# Fitting a minibinder to a peroxiredoxin

This site on a thioredoxin-dependent peroxiredoxin from Actinomycetes mixes lysines and arginines with proline, threonine and aromatic side chains. A binder must cover nonpolar surface while giving partners to the polar groups it takes out of water. All structures and binding outcomes here are computed, not measured in the lab.

Target: MDGQRLEVGDKAPDFCLPDADGNEVCLKDLGRVLIYVYPAAMTPGCTTETCDFNAASEDFDTAGMKIVGLSPDSPEKLAKFRDKYDISFPLLSDPSKETLTAYGAFGEKKNYGKVVQGVIRSTFVVEADGTLSFARYNVRAKGHVNMVAGLLDVDLTEQPGA

Starting 68-residue binder: QEEYEEEGMNIYEYMRRLKRKYPRLYNYILNFYKEHGYPGDFESFVVYMGQAMYSPEDLEEQLEKYLQ

The predicted pose of the binder on its target:
């Protein structure tokens, strides 16, 4: 069952989810936040995207925007991922996929004629008042952070991998 | 950003190309699959994890950079 995709201007679905240490992180307490959704920690695409966001995280913060990651991985898996790559922002755990589904980021995927249900790599920006101001679905990890920074007018001091 | 997909290639041909040209990367993903507990076959897992949206060459580049 696919979640309905969000549009700019929608109220972003609420959540309170554990981070890598098991601490509750709620959307309402994050202020203006970029949420990137990825299928699984430690896979090549997800590692590239996370490390690229990590390299740019101070630039996003300077632009007034926090970063959080969102995946169905357990907090324990996310702690290993964070520690291996020294990730500076929260990695949030949604094992039930309820939040992922509410964001429209879980549903049918097809590559090379093979159809499965899975996580749809996505990026969202939620404003402090809870309004969605940016949404991209089916994103590719390589070059994504540079593209998003350009679209959001974030000045990057270093150029993450393209 | 567009997904990679070569015309006429099915998932099994993609996986054979990955195994033939990049056996270290192939075995990395296979070991991850074995640990994950995904109920479907390996090919379905590669689609599920979003790895099939990348060319084998792109994945090998990412492995060399981040997954040593």
């Amino acid at each position: 069952m696919d979640g309905q995709r969000l549009e700019v201007g929608d109220k972003a679905p609420d959540f309170c989810l554990p981070d890598a240490d098991g601490n509750e992180v709620c959307l309402k307490d994050l202020g203006r936040v970029l949420i990137y959704v990825y299928p699984a920690a430690m896979t090549p695409g997800c590692t590239t995207e996370t490390c690229d966001f990590n390299a740019a995280s101070e630039d996003f913060d300077t632009a007034g925007m926090k970063i959080v990651g969102l995946s169905p991985d357990s907090p324990e898996k996310l702690a290993k991922f964070r520690d291996k790559y020294d990730i500076s922002f929260p990695l949030l755990s949604d094992p039930s996929k309820e939040t992922l589904t509410a964001y429209g980021a879980f549903g049918e995927k097809k590559n090379y004629g093979k159809v499965v249900q899975g996580v749809i790599r996505s990026t969202f920006v939620v404003e402090a008042d809870g309004t969605l101001s940016f949404a991209r679905y089916n994103v590719r990890a390589k070059g994504h952070v540079n593209m998003v920074a350009g679209l959001l007018d974030v000045d990057l001091t270093e150029q993450p991998g393209a | 950003q567009e997904e990679y997909e070569e015309e006429g290639m099915n998932i099994y041909e993609y996986m054979r190309r990955l195994k033939r040209k990049y056996p270290r990367l192939y075995n990395y993903i296979l070991n991850f699959y074995k640990e994950h507990g995904y109920p479907g076959d390996f090919e379905s897992f590669v689609v599920y994890m979003g790895q099939a949206m990348y060319s084998p060459e792109d994945l090998e580049e990412q492995l060399e950079k981040y997954l040593q």

Each variant makes changes to the template, the best design so far.

## 1. Q1E and M49F

With Q1E and M49F installed, the binder is predicted to bind less well. In the template, Q1 rests against target R140 and M147, and M49 against target A40. The variant cannot be placed reliably, so contacts cannot explain the loss. The template stays.

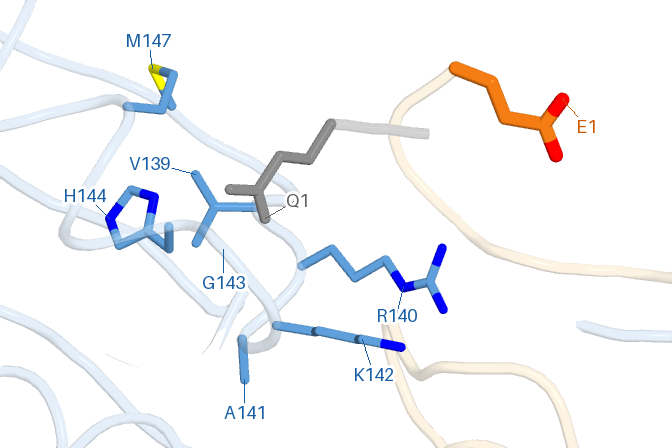
Q1E, laid onto the template's pose near target R140 and M147, with the old side chain gray, the new one orange and target residues blue. Dashes in these pictures mark polar contacts in a single prediction; the description keeps to bonds found in a majority of the models.

## 2. I11E and Y48F

After I11E and Y48F, the binder is expected to bind far more loosely. Binder I11 lies against target Y112 and K114, and Y48 against target Q117 and G118. Charging a nonpolar contact may be costly, but the tyrosine hydroxyl also disappears and the new pose is uncertain. Neither change is kept.

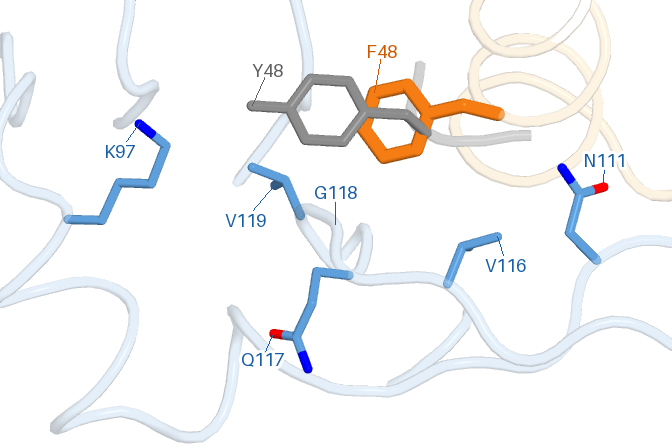
Y48F beside target V116, Q117 and G118.

## 3. Q51F and L67P

Q51F with L67P leaves predicted binding on par with the template's. Binder position 51 trades a hydrogen bond to target T43 for ring contact with T43 and P44. P67 leaves target P44 and T47, which binder Y28 and L63 may offset by reaching that proline. The template stays.

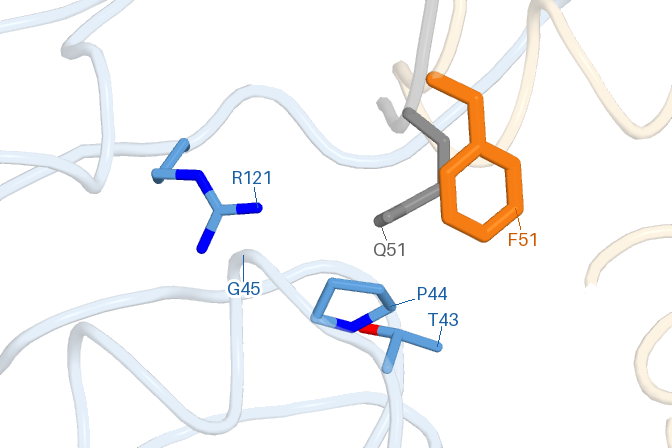
Q51F beside target T43 and P44.

## 4. N10F and V47E

Compared with the template, N10F and V47E produce much looser predicted binding. Binder N10 only grazes the target, whereas V47 nestles among target K109, N111, K114 and V116. Burying a carboxylate there may be costly despite the lysines, though no dependable pose confirms this. Both changes are dropped.

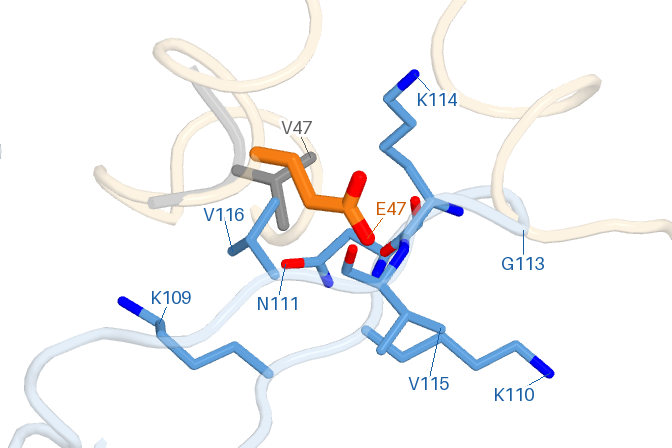
V47E, laid onto the template's pose among target K109, N111, K114 and V116.

## 5. M53D and Q62M

The short version for M53D and Q62M: better predicted binding. On helix 4, binder M62 gives up glutamine's hydrogen bond to the target G45 backbone, keeps P44 and T48, and reaches K142. Binder position 53 exchanges contact with target R140 for a hydrogen bond to N111. Methionine plausibly suits the hydrocarbon around it, but either change could be responsible. This becomes the template.

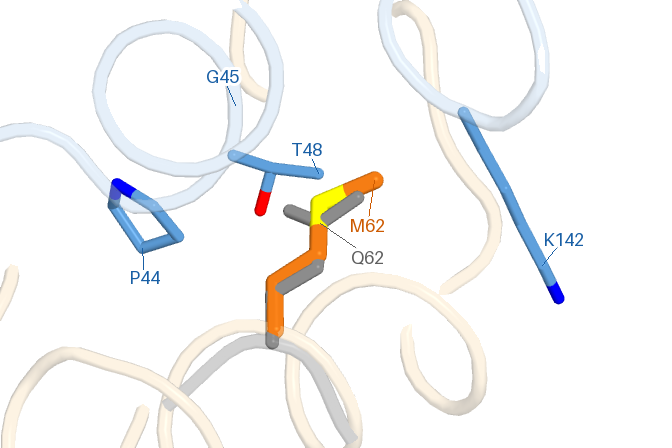
Q62M among target P44, G45, T48 and K142.

## 6. M9E and Y54D

The predicted effect of M9E and Y54D is strongly favorable for binding. Binder position 9 touches target Y112 before and after. Loop residue D54 gives up tyrosine's contacts with target G45 and R121, keeps the backbone hydrogen bond to A141, adds one to K142 and lies against R140. A small acid probably suits this basic loop. Both changes are carried forward.

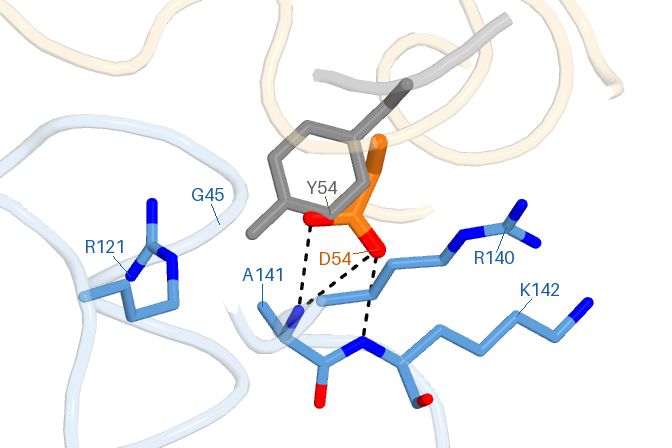
Y54D beside target R140, A141 and K142.

## 7. D54Y and Y66F

With D54Y and Y66F installed, the binder is expected to prove far inferior. Binder Y54 regains target R121 but loses the hydrogen bond to the K142 backbone. F66 still covers target T47, T48 and C51, but its ring no longer rests on Y85. Either loss could matter, and the template stays.

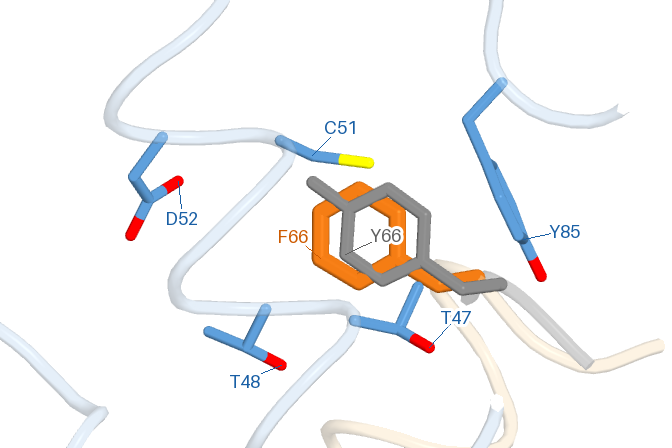
Y66F beside target T47, T48, C51 and Y85.

## 8. D54Y and L63Y

After D54Y and L63Y, the binder is predicted to bind more loosely. Binder Y54 again lacks the bond to target K142, and Y63 only brushes target P44, where leucine sat snugly. Both variants that restore Y54 fall behind, which supports aspartate without isolating its effect. Neither change is kept.

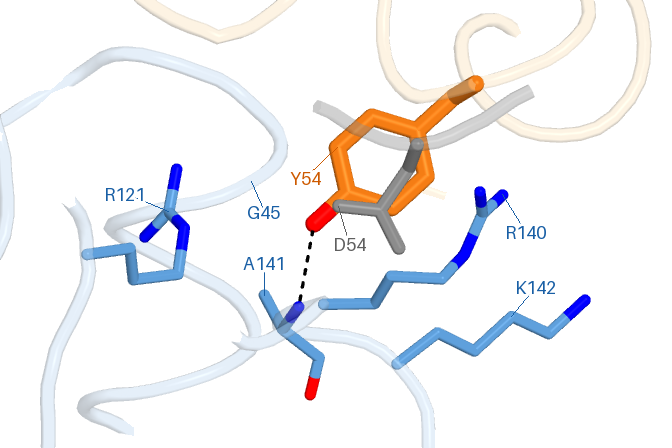
D54Y near target G45, R140, A141 and K142.

## 9. G50M and L63F

G50M with L63F makes modelled binding comparable to the template's. Binder position 50, previously marginal, gains backbone hydrogen bonds to target K109 and N111 and contact with Y112. However, F63 eases off target P44, and binder D54 loses its bond to target A141. Gains and losses may cancel, and the template stays.

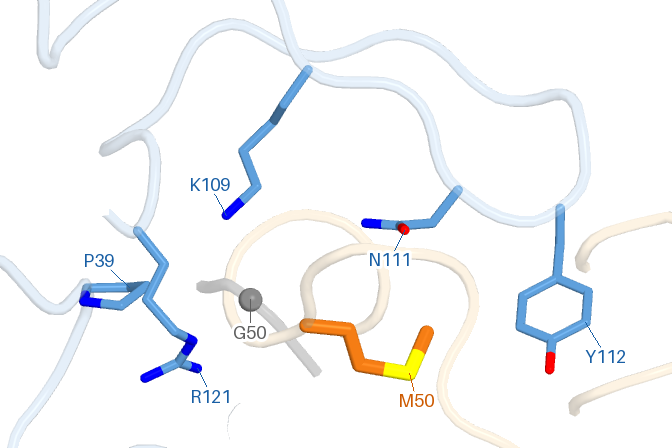
G50M near target K109, N111 and Y112.

## 10. D53M and M62Q

Compared with the template, D53M and M62Q produce looser predicted binding. In this template, binder D53 forms salt bridges with target K109 and R121, which methionine cannot replace by leaning on R140. Q62 keeps target P44 and T48 but loses K142. The D53 and M62 pair thus helps in this background too, and stays.

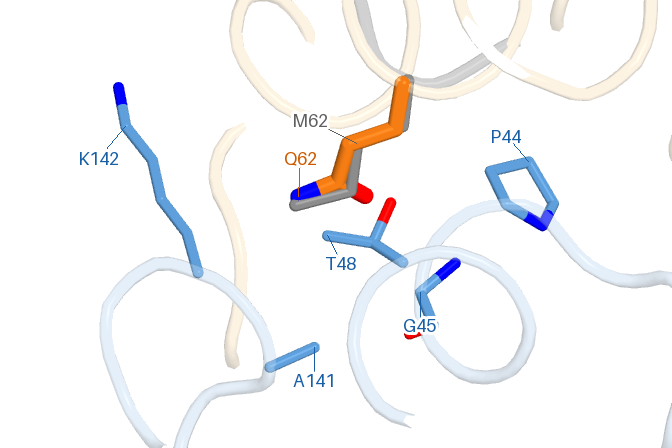
M62Q among target P44, T48 and K142.

## 11. F32H and M62E

The short version for F32H and M62E: much worse predicted binding. Binder H32 replaces phenylalanine's cover of target A40, M42 and T43 with a hydrogen bond to the M42 backbone. E62 bonds to target T48 but loses K142, despite their opposite charges. The new bonds probably fail to repay the cost of putting polar groups against hydrocarbon. Both changes are dropped.

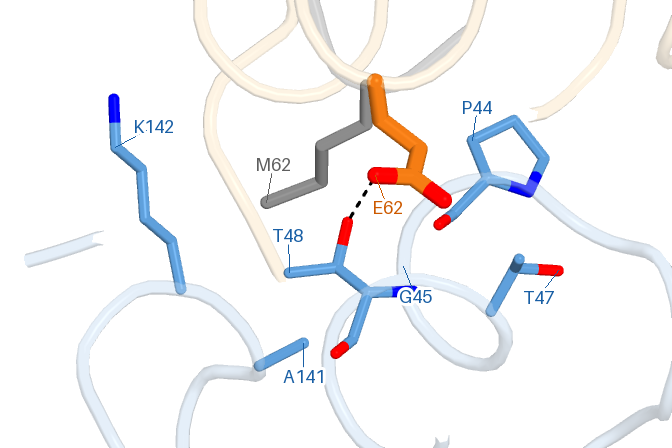
M62E near target P44, T48 and K142.

## 12. E5T and S44Y

The predicted effect of E5T and S44Y is unfavorable for binding. Binder T5 gains contact with target Y112, while Y44 settles against target K114 and V116, which serine only skimmed, and bonds to the Q117 backbone. These gains do not explain the decline, though binder F32 and L67 lose target A40 and M42, respectively. The template stays.

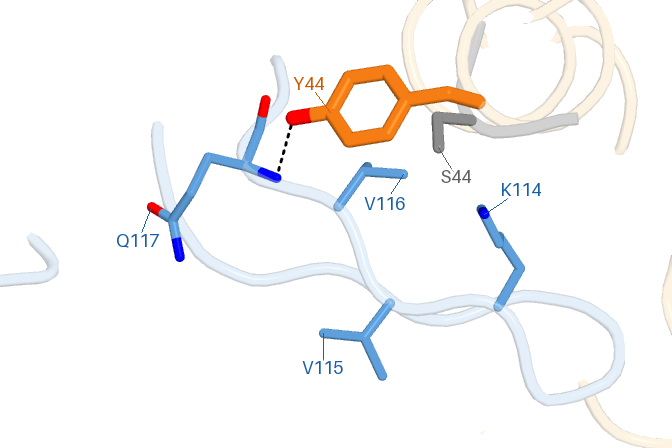
S44Y beside target K114, V116 and Q117.

## 13. F32Y and P56S

With F32Y and P56S installed, the binder is expected to prove inferior. Binder Y32 keeps phenylalanine's contacts and adds hydrogen bonds to target K77 and the A41 backbone. Position 56 stays clear of the target, although losing proline could loosen the start of helix 4, and binder Y66 does slip off target Y85. The cause is unresolved, and neither change is kept.

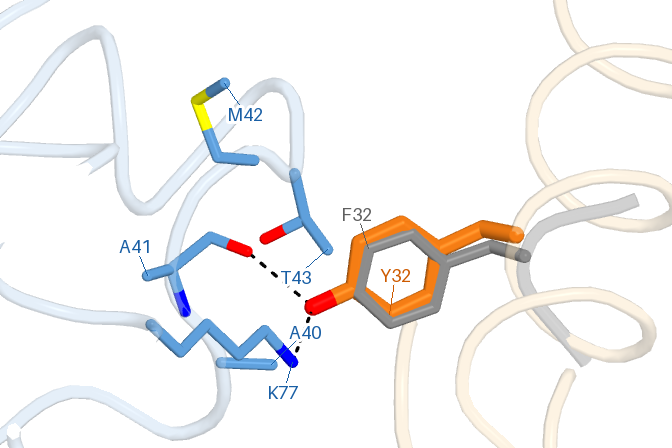
F32Y among target A40, A41, M42, T43 and K77.

## 14. L63M and L67F

After L63M and L67F, the binder is predicted to bind more loosely. Binder M63 loses target P44, while F67 keeps leucine's contacts with target M42, T43 and P44 and adds T47. Binder F32 and Y66 lose target A40 and Y85, respectively, suggesting that the larger ring or its partner change disturbs the neighbors. The template stays.

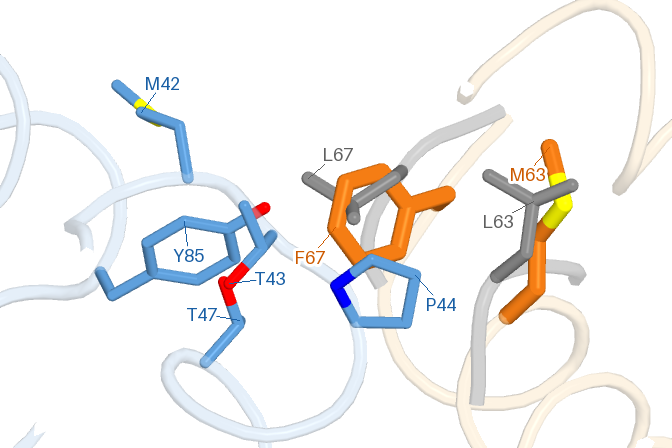
L67F and L63M near target M42, T43, P44 and T47.

## 15. D53Q and L67I

D53Q with L67I makes computed binding inferior to the template's. Neutral Q53 forfeits the salt bridges to target K109 and R121. Branched I67 loses target M42, and binder Y66 again slips off target Y85. Charge and shape may both contribute, and both changes are dropped.

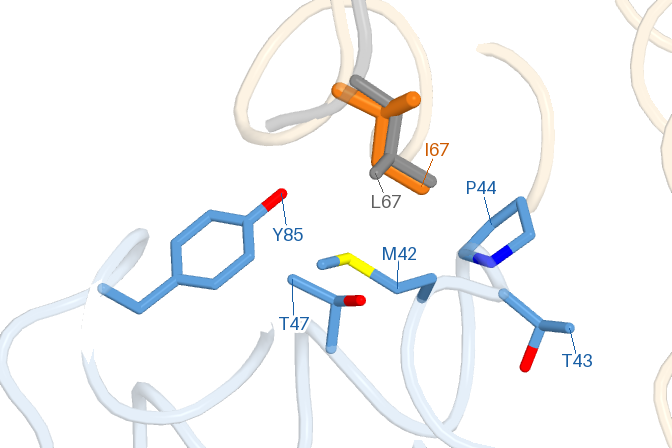
L67I beside target M42, T43 and P44.

## 16. P39K and D41E

Compared with the template, P39K and D41E produce tighter predicted binding. Binder position 39 has no lasting target contact either way. E41, a methylene longer than aspartate, turns a glancing approach to target K114 into a salt bridge. Binder Y12 also bonds to that lysine, and binder E3 pairs with target R140. Extra reach is a plausible cause, though P39K may reshape the loop. Both changes are kept.

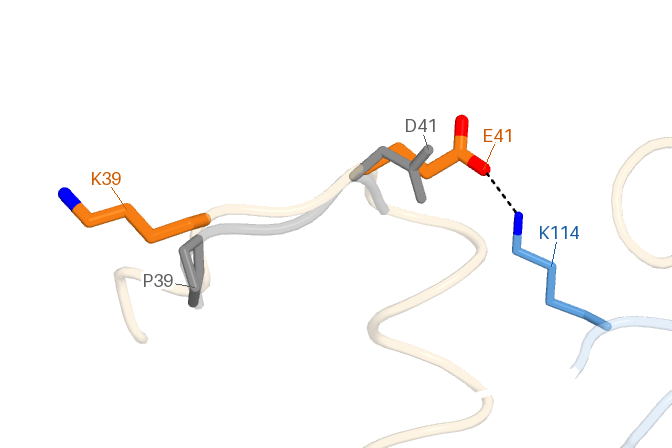
D41E and P39K, with target K114.

## What this target wants

Variant 16 is the best design overall, with a confidently modelled interface and far better predicted binding than the start. It carries M9E, P39K, D41E, M53D, Y54D and Q62M.

Final binder: QEEYEEEGENIYEYMRRLKRKYPRLYNYILNFYKEHGYKGEFESFVVYMGQADDSPEDLEEMLEKYLQ

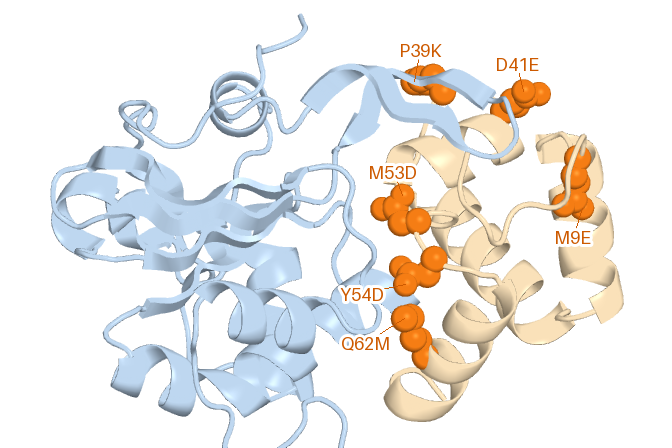
The final complex, with the target pale blue, the binder pale orange and side chains that differ from the start as orange spheres.

The predictions favor acids placed to reach the target's basic groups: binder D53 at K109 and R121, D54 along the loop from R140 to K142, and E41 at K114. Binder E2 and E3 also pair with target R140, and D58 and E61 with target K142.

They favor nonpolar or aromatic side chains over the target surface from A40 to C51, supplied by binder F32, M62, L63, Y66 and L67. Binder I11, V47 and Y48 likewise cover the target stretch from K109 to G118.

The predictions argue against acids at binder positions 11, 47 and 62, even with lysines nearby, and against histidine at 32, tyrosine at 54 or a neutral residue at 53. Added bulk and extra hydrogen bonds bring no dependable gain. Because changes come in pairs, each single-position preference remains an inference.